Fitting a minibinder to an actinomycete NAD-binding protein

How does a small helical protein grip a surface made largely of short, greasy side chains? This site, on an NAD-binding protein from Actinomycetes, offers valines, alanines and prolines, interspersed with polar groups and exposed backbone. A binder has to cover the hydrocarbon without stranding those polar groups away from water.

The target sequence: MTKLLNNVMTMSNLKNAVDLVRLAQQLNVDIPAVLDVISDSSGGSASLRTLGTVITPHLQGLMRKDIEHFADAVRAQGFDPEELRRRALAGADGLVKAVALATAPGHAA

The starting binder, 75 residues long: SNSAKDAEIIRHFITRTLKLINQNSSDDEFKKRVAEAFASVEQLIEEFGVTPDQAADLRDYFRELVRRLRAERAQ

Modelled complex:
């Protein structure tokens, strides 16, 4: 049970990170610089800190598989996972572009 | 309008991703992860809207870097 709950939190935090990068792009700010500051602030998370360092393209496929396993487990308990499932899948879908922007040349650490 | 900037972002992604795959993968994992990385590069080419010539150059860069890394690993 704890592993499934941690996976949900991880995927939710990745969706937040993807949304943050999208907003930063729209605001035309230095994305790597902003992420460095936020990662050391109250808005930080392990998912945000590792977005540009650990996250690789194959993780997108693994994330989708883990999301479906989570959704199946929640349904087996008699609960509706669909809101969390859709949110997590949207994060997985946006991951590659978010990583590319987060590691863009110039100010990346 | 910023296709040159977008192409540079994708080029840097290719360089960084293939370096991480090379550093962190067994030989069996390397082949699979390279195929997944190429699919990600195709996704970025489509999403960033780079020119056809830039897309061709980025694909060639990817393939050449893979070739160099395979040769290095075989040593």
């Amino acid at each position: 049970m704890t592993k499934l709950l941690n996976n949900v939190m991880t995927m939710s935090n990745l969706k937040n990170a993807v949304d943050l990068v999208r907003l930063a792009q729209q605001l035309n700010v230095d994305i790597p610089a902003v992420l460095d500051v936020i990662s050391d602030s109250s808005g930080g998370s392990a998912s945000l800190r590792t977005l540009g360092t650990v996250i690789t393209p194959h993780l997108q496929g693994l994330m989708r598989k883990d999301i479906e396993h989570f959704a199946d487990a929640v349904r087996a308990q008699g609960f509706d996972p669909e809101e969390l499932r859709r949110r997590a899948l949207a994060g997985a879908d946006g991951l590659v572009k978010a990583v590319a922007l987060a590691t863009a040349p110039g100010h990346a650490a | 309008s910023n296709s040159a900037k977008d192409a540079e972002i994708i080029r840097h992604f290719i360089t960084r991703t293939l370096k991480l795959i090379n550093q962190n993968s067994s030989d069996d994992e390397f082949k699979k992860r390279v195929a997944e990385a190429f699919a990600s590069v195709e996704q970025l080419i489509e999403e960033f809207g780079v020119t056809p010539d830039q897309a061709a150059d980025l694909r060639d860069y990817f393939r050449e870097l893979v070739r160099r890394l395979r040769a290095e690993r075989a040593q």

Binder helix 1 starts out along target V99, A100 and the T103–P105 stretch, while helix 2 faces P57, H58, V96 and K97. Every structure here is modelled, and every effect on binding is a computed judgment of that interface, with nothing measured. A script picks the swaps, always in the binder, and each design is compared with the incumbent, the best so far.

1. Problem: What does F13Y/E36L do, with one swap on each helix? Solution: It ranks better and becomes the incumbent. Binder Y13 keeps the old phenylalanine's contacts with target V99 and A100 but leaves V96. L36 lies against target H58, as E36 did. Leucine may cover that ring at a lower cost in shed water than glutamate, though either swap could be responsible.

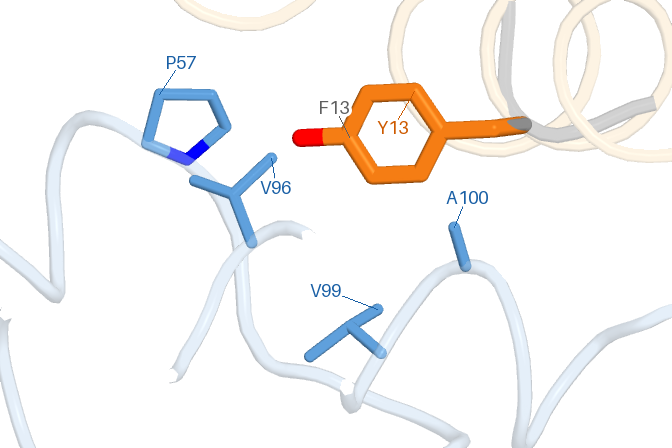
F13Y near target P57, V96, V99 and A100, with the old side chain gray, the new one orange and target residues blue. In every panel, a dashed line is a polar contact in that particular model; the text follows the consensus of the predictions, so the two can differ.

2. Problem: How does E8Q/I9R/Q43N fare across the two helices? Solution: It ranks far worse, and the model cannot place the binder reliably. In the incumbent, E8 meets target P105, I9 covers A100 and A104, and Q43 grazes D93 and V96. Putting a long, charged arginine over small nonpolar alanines is the likeliest trouble.

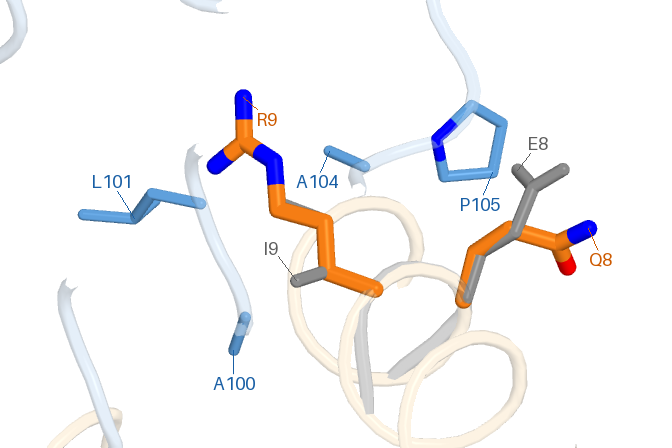
I9R and E8Q laid onto the earlier pose, near target A100, L101, A104 and P105.

3. Problem: What follows from S40Q/L44F in helix 2? Solution: The design ranks far worse, with no dependable binding arrangement. Binder S40 sits against target P57 and V96, and L44 against V96, K97 and A100. Both replacements are larger and may hold the helix away from the surface.

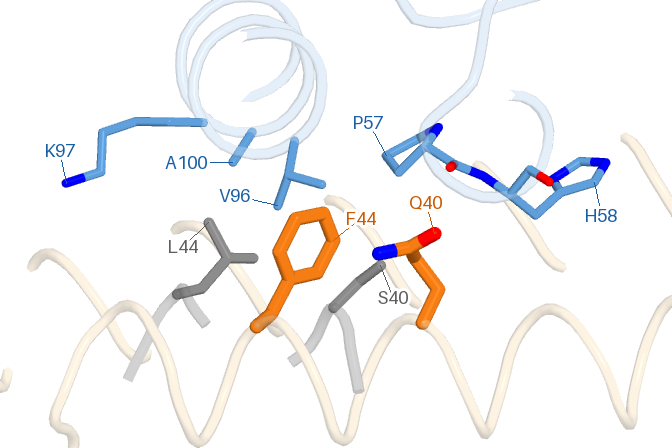
L44F and S40Q near target P57, H58, V96, K97 and A100.

4. Problem: Where does H12M/Q43D, one swap per helix, land? Solution: It ranks far worse. Binder M12 still touches target P105, but its side chain cannot replace histidine's hydrogen bond to the T103 backbone, a plausible cost. D43 loses glutamine's light touch on D93 and V96. Binder R16 also drops its bond to the target G52 backbone, and T17 leaves P57.

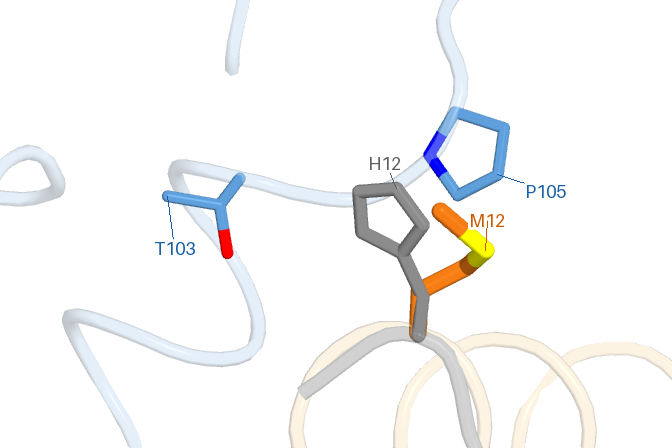
H12M beside target T103 and P105.

5. Problem: What about Q43H/L44F, at adjacent helix 2 positions? Solution: This ranks far worse, and the binder's placement is uncertain. Rigid rings replace Q43, which skims target D93 and V96, and L44, which rests on V96, K97 and A100. L44F is shared with design 3, suggesting that phenylalanine fits poorly here, although it never appears alone.

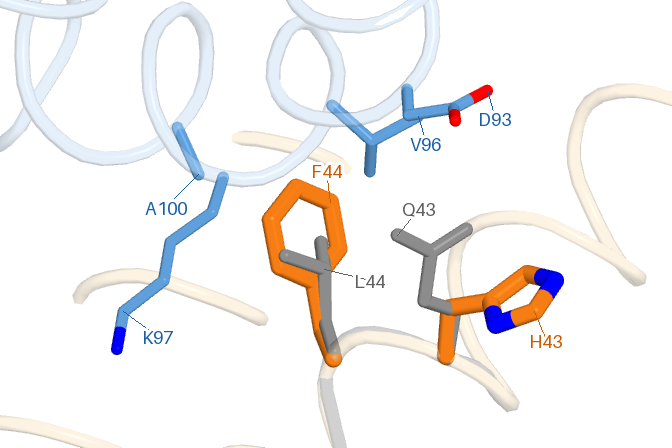
L44F and Q43H laid onto the earlier pose, near target D93, V96, K97 and A100.

6. Problem: How does helix 2 respond to L36H/S40L? Solution: The result ranks far worse. Binder H36 still meets target H58, and L40 still meets P57 and V96, but their surroundings shift. Binder Q43 gains on V96 and F48 reaches A100, while Y13 loses V99, T17 loses P57 and R33 loses H58. The bulkier L40 may be tilting the binder.

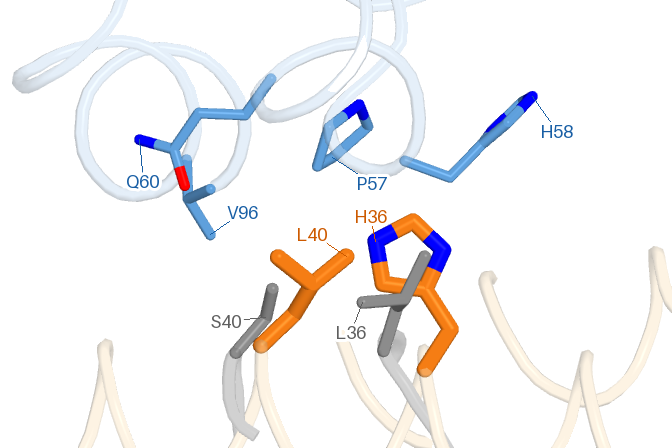
S40L and L36H near target P57, H58, Q60 and V96.

7. Problem: What happens with H12N/S40A, on helices 1 and 2? Solution: It ranks better, and both swaps carry forward. Binder N12 preserves the hydrogen bond to the target T103 backbone and the contact with P105. A40 retains P57 and V96, though T17 leaves P57. Asparagine offers a compact polar group, and alanine may suit its nonpolar neighbours better than serine; the credit cannot be divided.

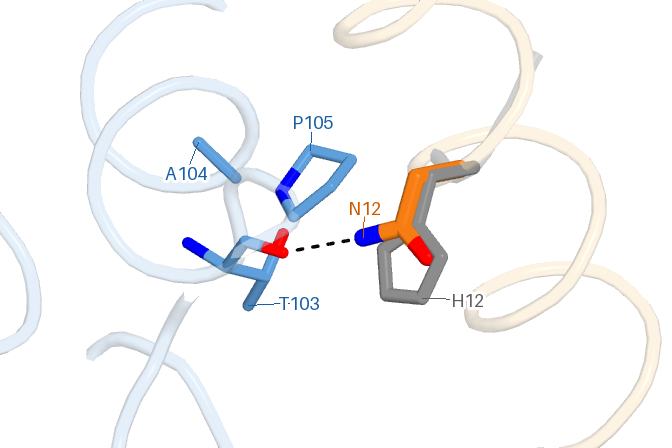
H12N beside target T103, A104 and P105.

8. Problem: What is the effect of N2R/L20H, in the N-terminal loop and helix 1? Solution: It ranks worse. Binder position 2 has no lasting target contact with either side chain, H20 touches target T56 as leucine did, and T17 regains P57. These contacts do not explain the decline.

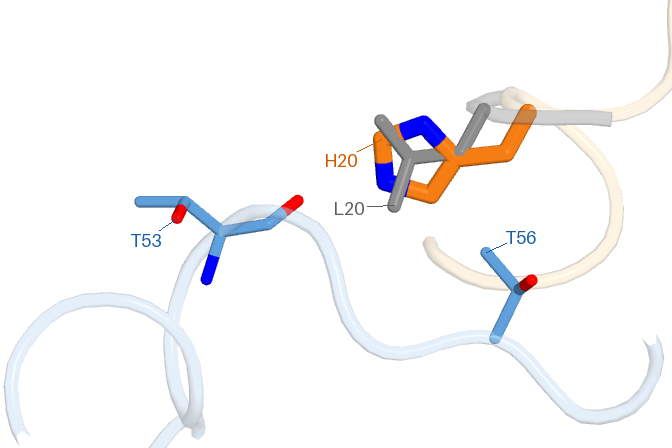
L20H near target T53 and T56.

9. Problem: How does I9L/L36E, again spanning both helices, compare? Solution: It ranks far worse, with no trustworthy docking. L36E returns a charge beside target H58, undoing part of design 1. Yet the starting binder docks with E36, so suspicion also falls on I9L: leucine branches differently and may fit target A100 and A104 less snugly.

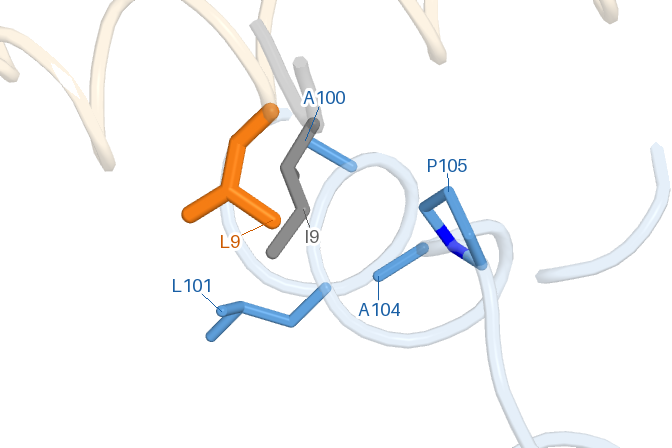
I9L near target A100, L101, A104 and P105.

10. Problem: What comes of E8P in helix 1 with R33Q in helix 2? Solution: The pair ranks worse. Binder P8 only brushes target P105, where E8 made fuller contact, and proline can disturb a helix. Q33 stays against target H58 but lacks arginine's hydrogen bond. Either loss could matter, despite added contacts from binder T17 to P57 and Q43 to V96.

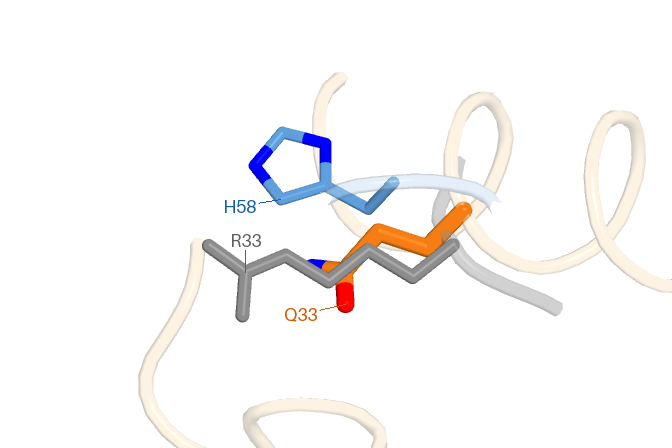
R33Q beside target H58.

11. Problem: How does K5Y/R16N/L20H, all in helix 1, perform? Solution: It ranks better and takes over as incumbent. Where binder K5 had no stable partner, Y5 hydrogen-bonds to the target P105 backbone and leans on H107. N16 gives up arginine's bond to the G52 backbone and only skims V54 and T103, while H20 now reaches V54 as well as T56. Tyrosine's ring and hydroxyl are an appealing explanation, but no swap is isolated, and L20H also appears in the lower-ranked design 8.

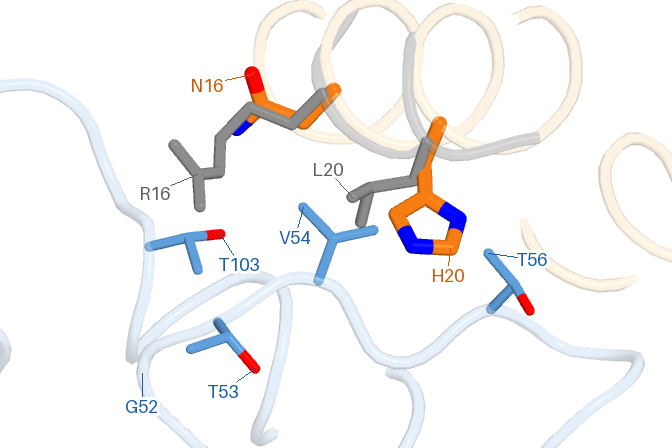
L20H and R16N near target G52, T53, V54, T56 and T103.

12. Problem: What does R33Q/Q43E do on helix 2? Solution: It ranks worse. Binder Q33 again touches target H58 without hydrogen-bonding to it. E43 keeps glutamine's contact with V96, and T17 picks up P57. The missing bond may be to blame, as may a new negative charge near target D93.

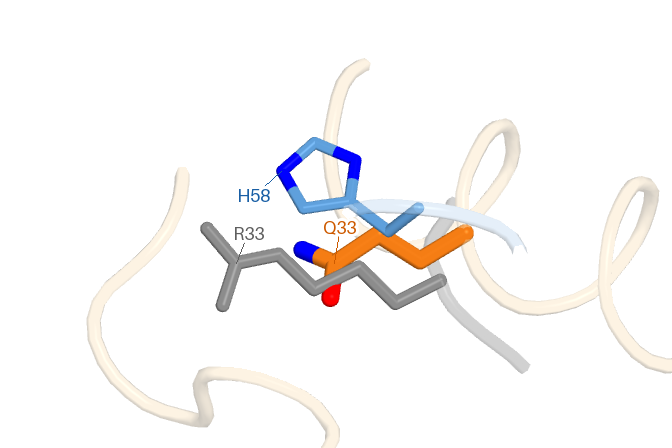
R33Q next to target H58.

13. Problem: Where does N2R/N24A, in the opening loop and helix 1, place? Solution: It ranks far worse. Neither original asparagine holds the target consistently; R2 now brushes target Q25 and N28, and A24 stays clear. Elsewhere, binder H20 loses V54 and R33 loses its bond to H58. The effect looks indirect, and the local contacts do not account for its size.

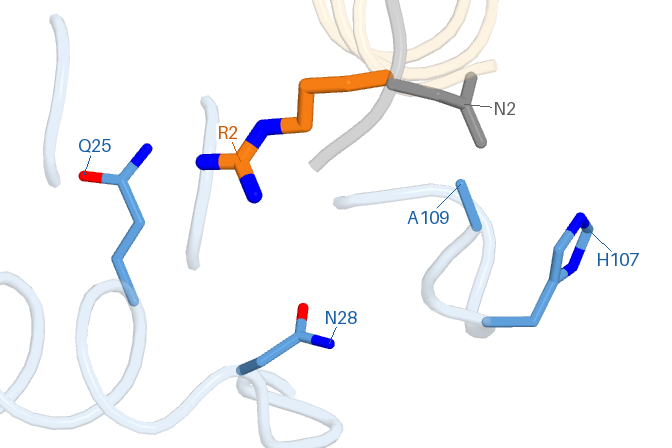
N2R near target Q25, N28, H107 and A109.

14. Problem: What results from Y5I/I9L, one turn apart on helix 1? Solution: The design ranks far worse and has no convincing bound position. Isoleucine lacks both the hydroxyl for bonding to the target P105 backbone and the ring that lay against H107. I9L again reshapes the side chain over A100 and A104. Since earlier designs dock without Y5, this adds to the suspicion of L9.

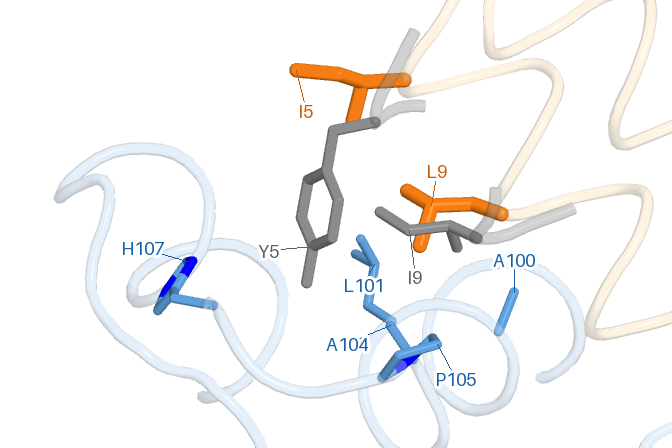
I9L and Y5I near target A100, L101, A104, P105 and H107.

15. Problem: How does R33Q/A35E/E46D fare along helix 2? Solution: It ranks worse. Binder Q33 loses steady contact with target H58 altogether, while T17 gains P57. Positions 35 and 46 do not engage the target before or after. Every design carrying R33Q loses the H58 hydrogen bond and falls in rank, so arginine's reach probably matters.

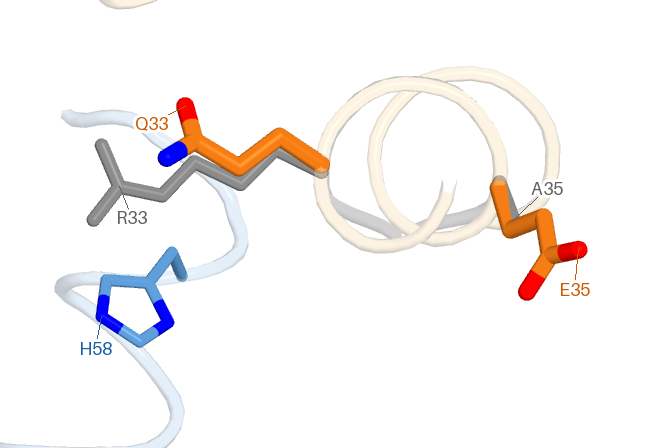
R33Q and A35E, with target H58.

16. Problem: What about N16V in helix 1 with A40F in helix 2? Solution: It ranks far worse, and the model finds no secure placement. Binder N16 only grazes target V54 and T103, whereas A40 nestles against P57 and V96. Crowding by phenylalanine seems the likelier cause, consistent with the glutamine and leucine tried at 40.

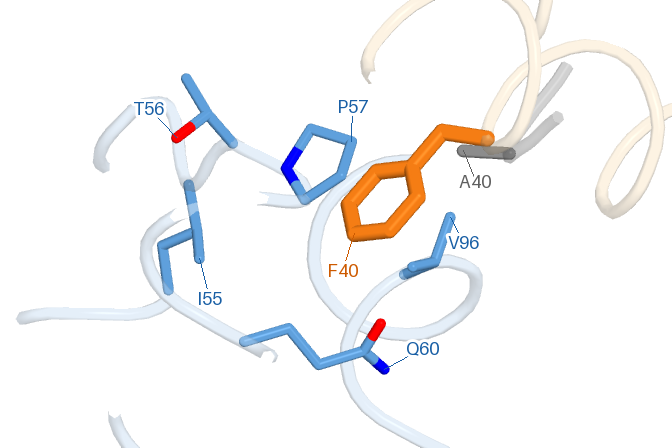
A40F near target I55, T56, P57, Q60 and V96.

17. Problem: What does E8R/E47M/F48L do across both helices? Solution: It ranks far worse. Binder R8 leaves target P105 and just reaches H107. Position 47 moves from K97 to H58 and L59, indicating a different pose, and L48 lacks phenylalanine's contacts with K97 and L101. Removing a negative charge and a broad ring from beside K97 may unseat this end of helix 2.

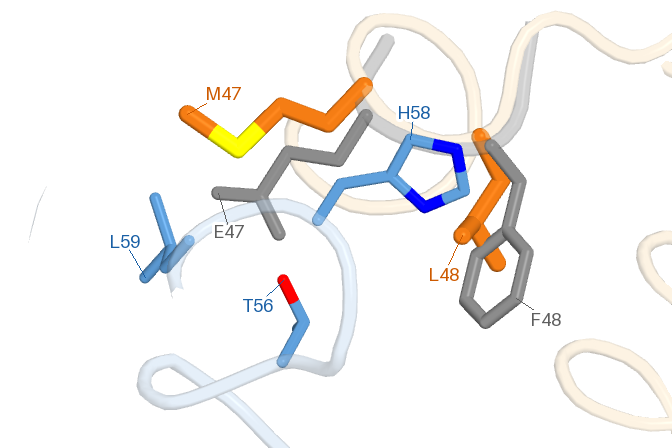
E47M and F48L, with the old binder laid onto the new pose, near target T56, H58 and L59.

The best overall is design 11, carrying K5Y/H12N/F13Y/R16N/L20H/E36L/S40A. It ranks far better than the start, and its predicted interface is confident.

The final sequence: SNSAYDAEIIRNYITNTLKHINQNSSDDEFKKRVALAFAAVEQLIEEFGVTPDQAADLRDYFRELVRRLRAERAQ

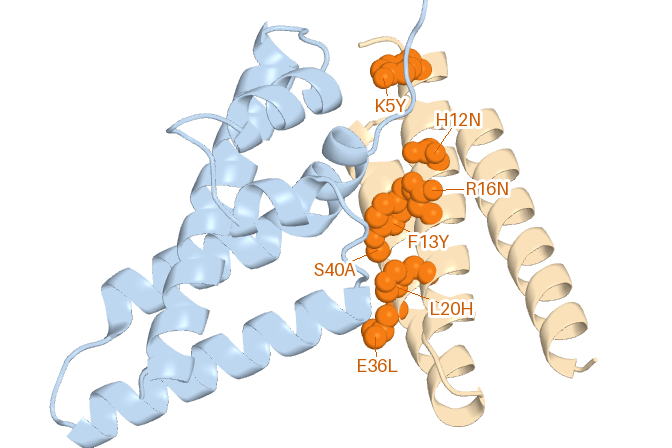
The final complex, with the target pale blue, the binder pale orange and side chains that differ from the start as orange spheres.

So what does this target want? Because the swaps come in groups, each preference is an inference. The predictions favor a close-fitting nonpolar centre: binder I9 over target A100 and A104, Y13 over V99 and A100, a small A40 against P57 and V96, and L44 across V96, K97 and A100.

Around that centre, they favor well-placed hydrogen bonds: Y5 to the target P105 backbone, compact N12 to the T103 backbone, and long R33 to H58, with nonpolar L36 alongside. Binder E8 by target P105, H20 by V54 and T56, Q43 by V96, E47 by K97 and aromatic F48 by K97 and L101 complete the rim.

The predictions disfavor bulk at binder position 40, phenylalanine at 44, arginine or even leucine at 9, and giving up the hydrogen bonds at 5, 12 or 33. Designs with arginine at 2 or any tested replacement at 8 or 43 also rank lower, though the causes are less clear.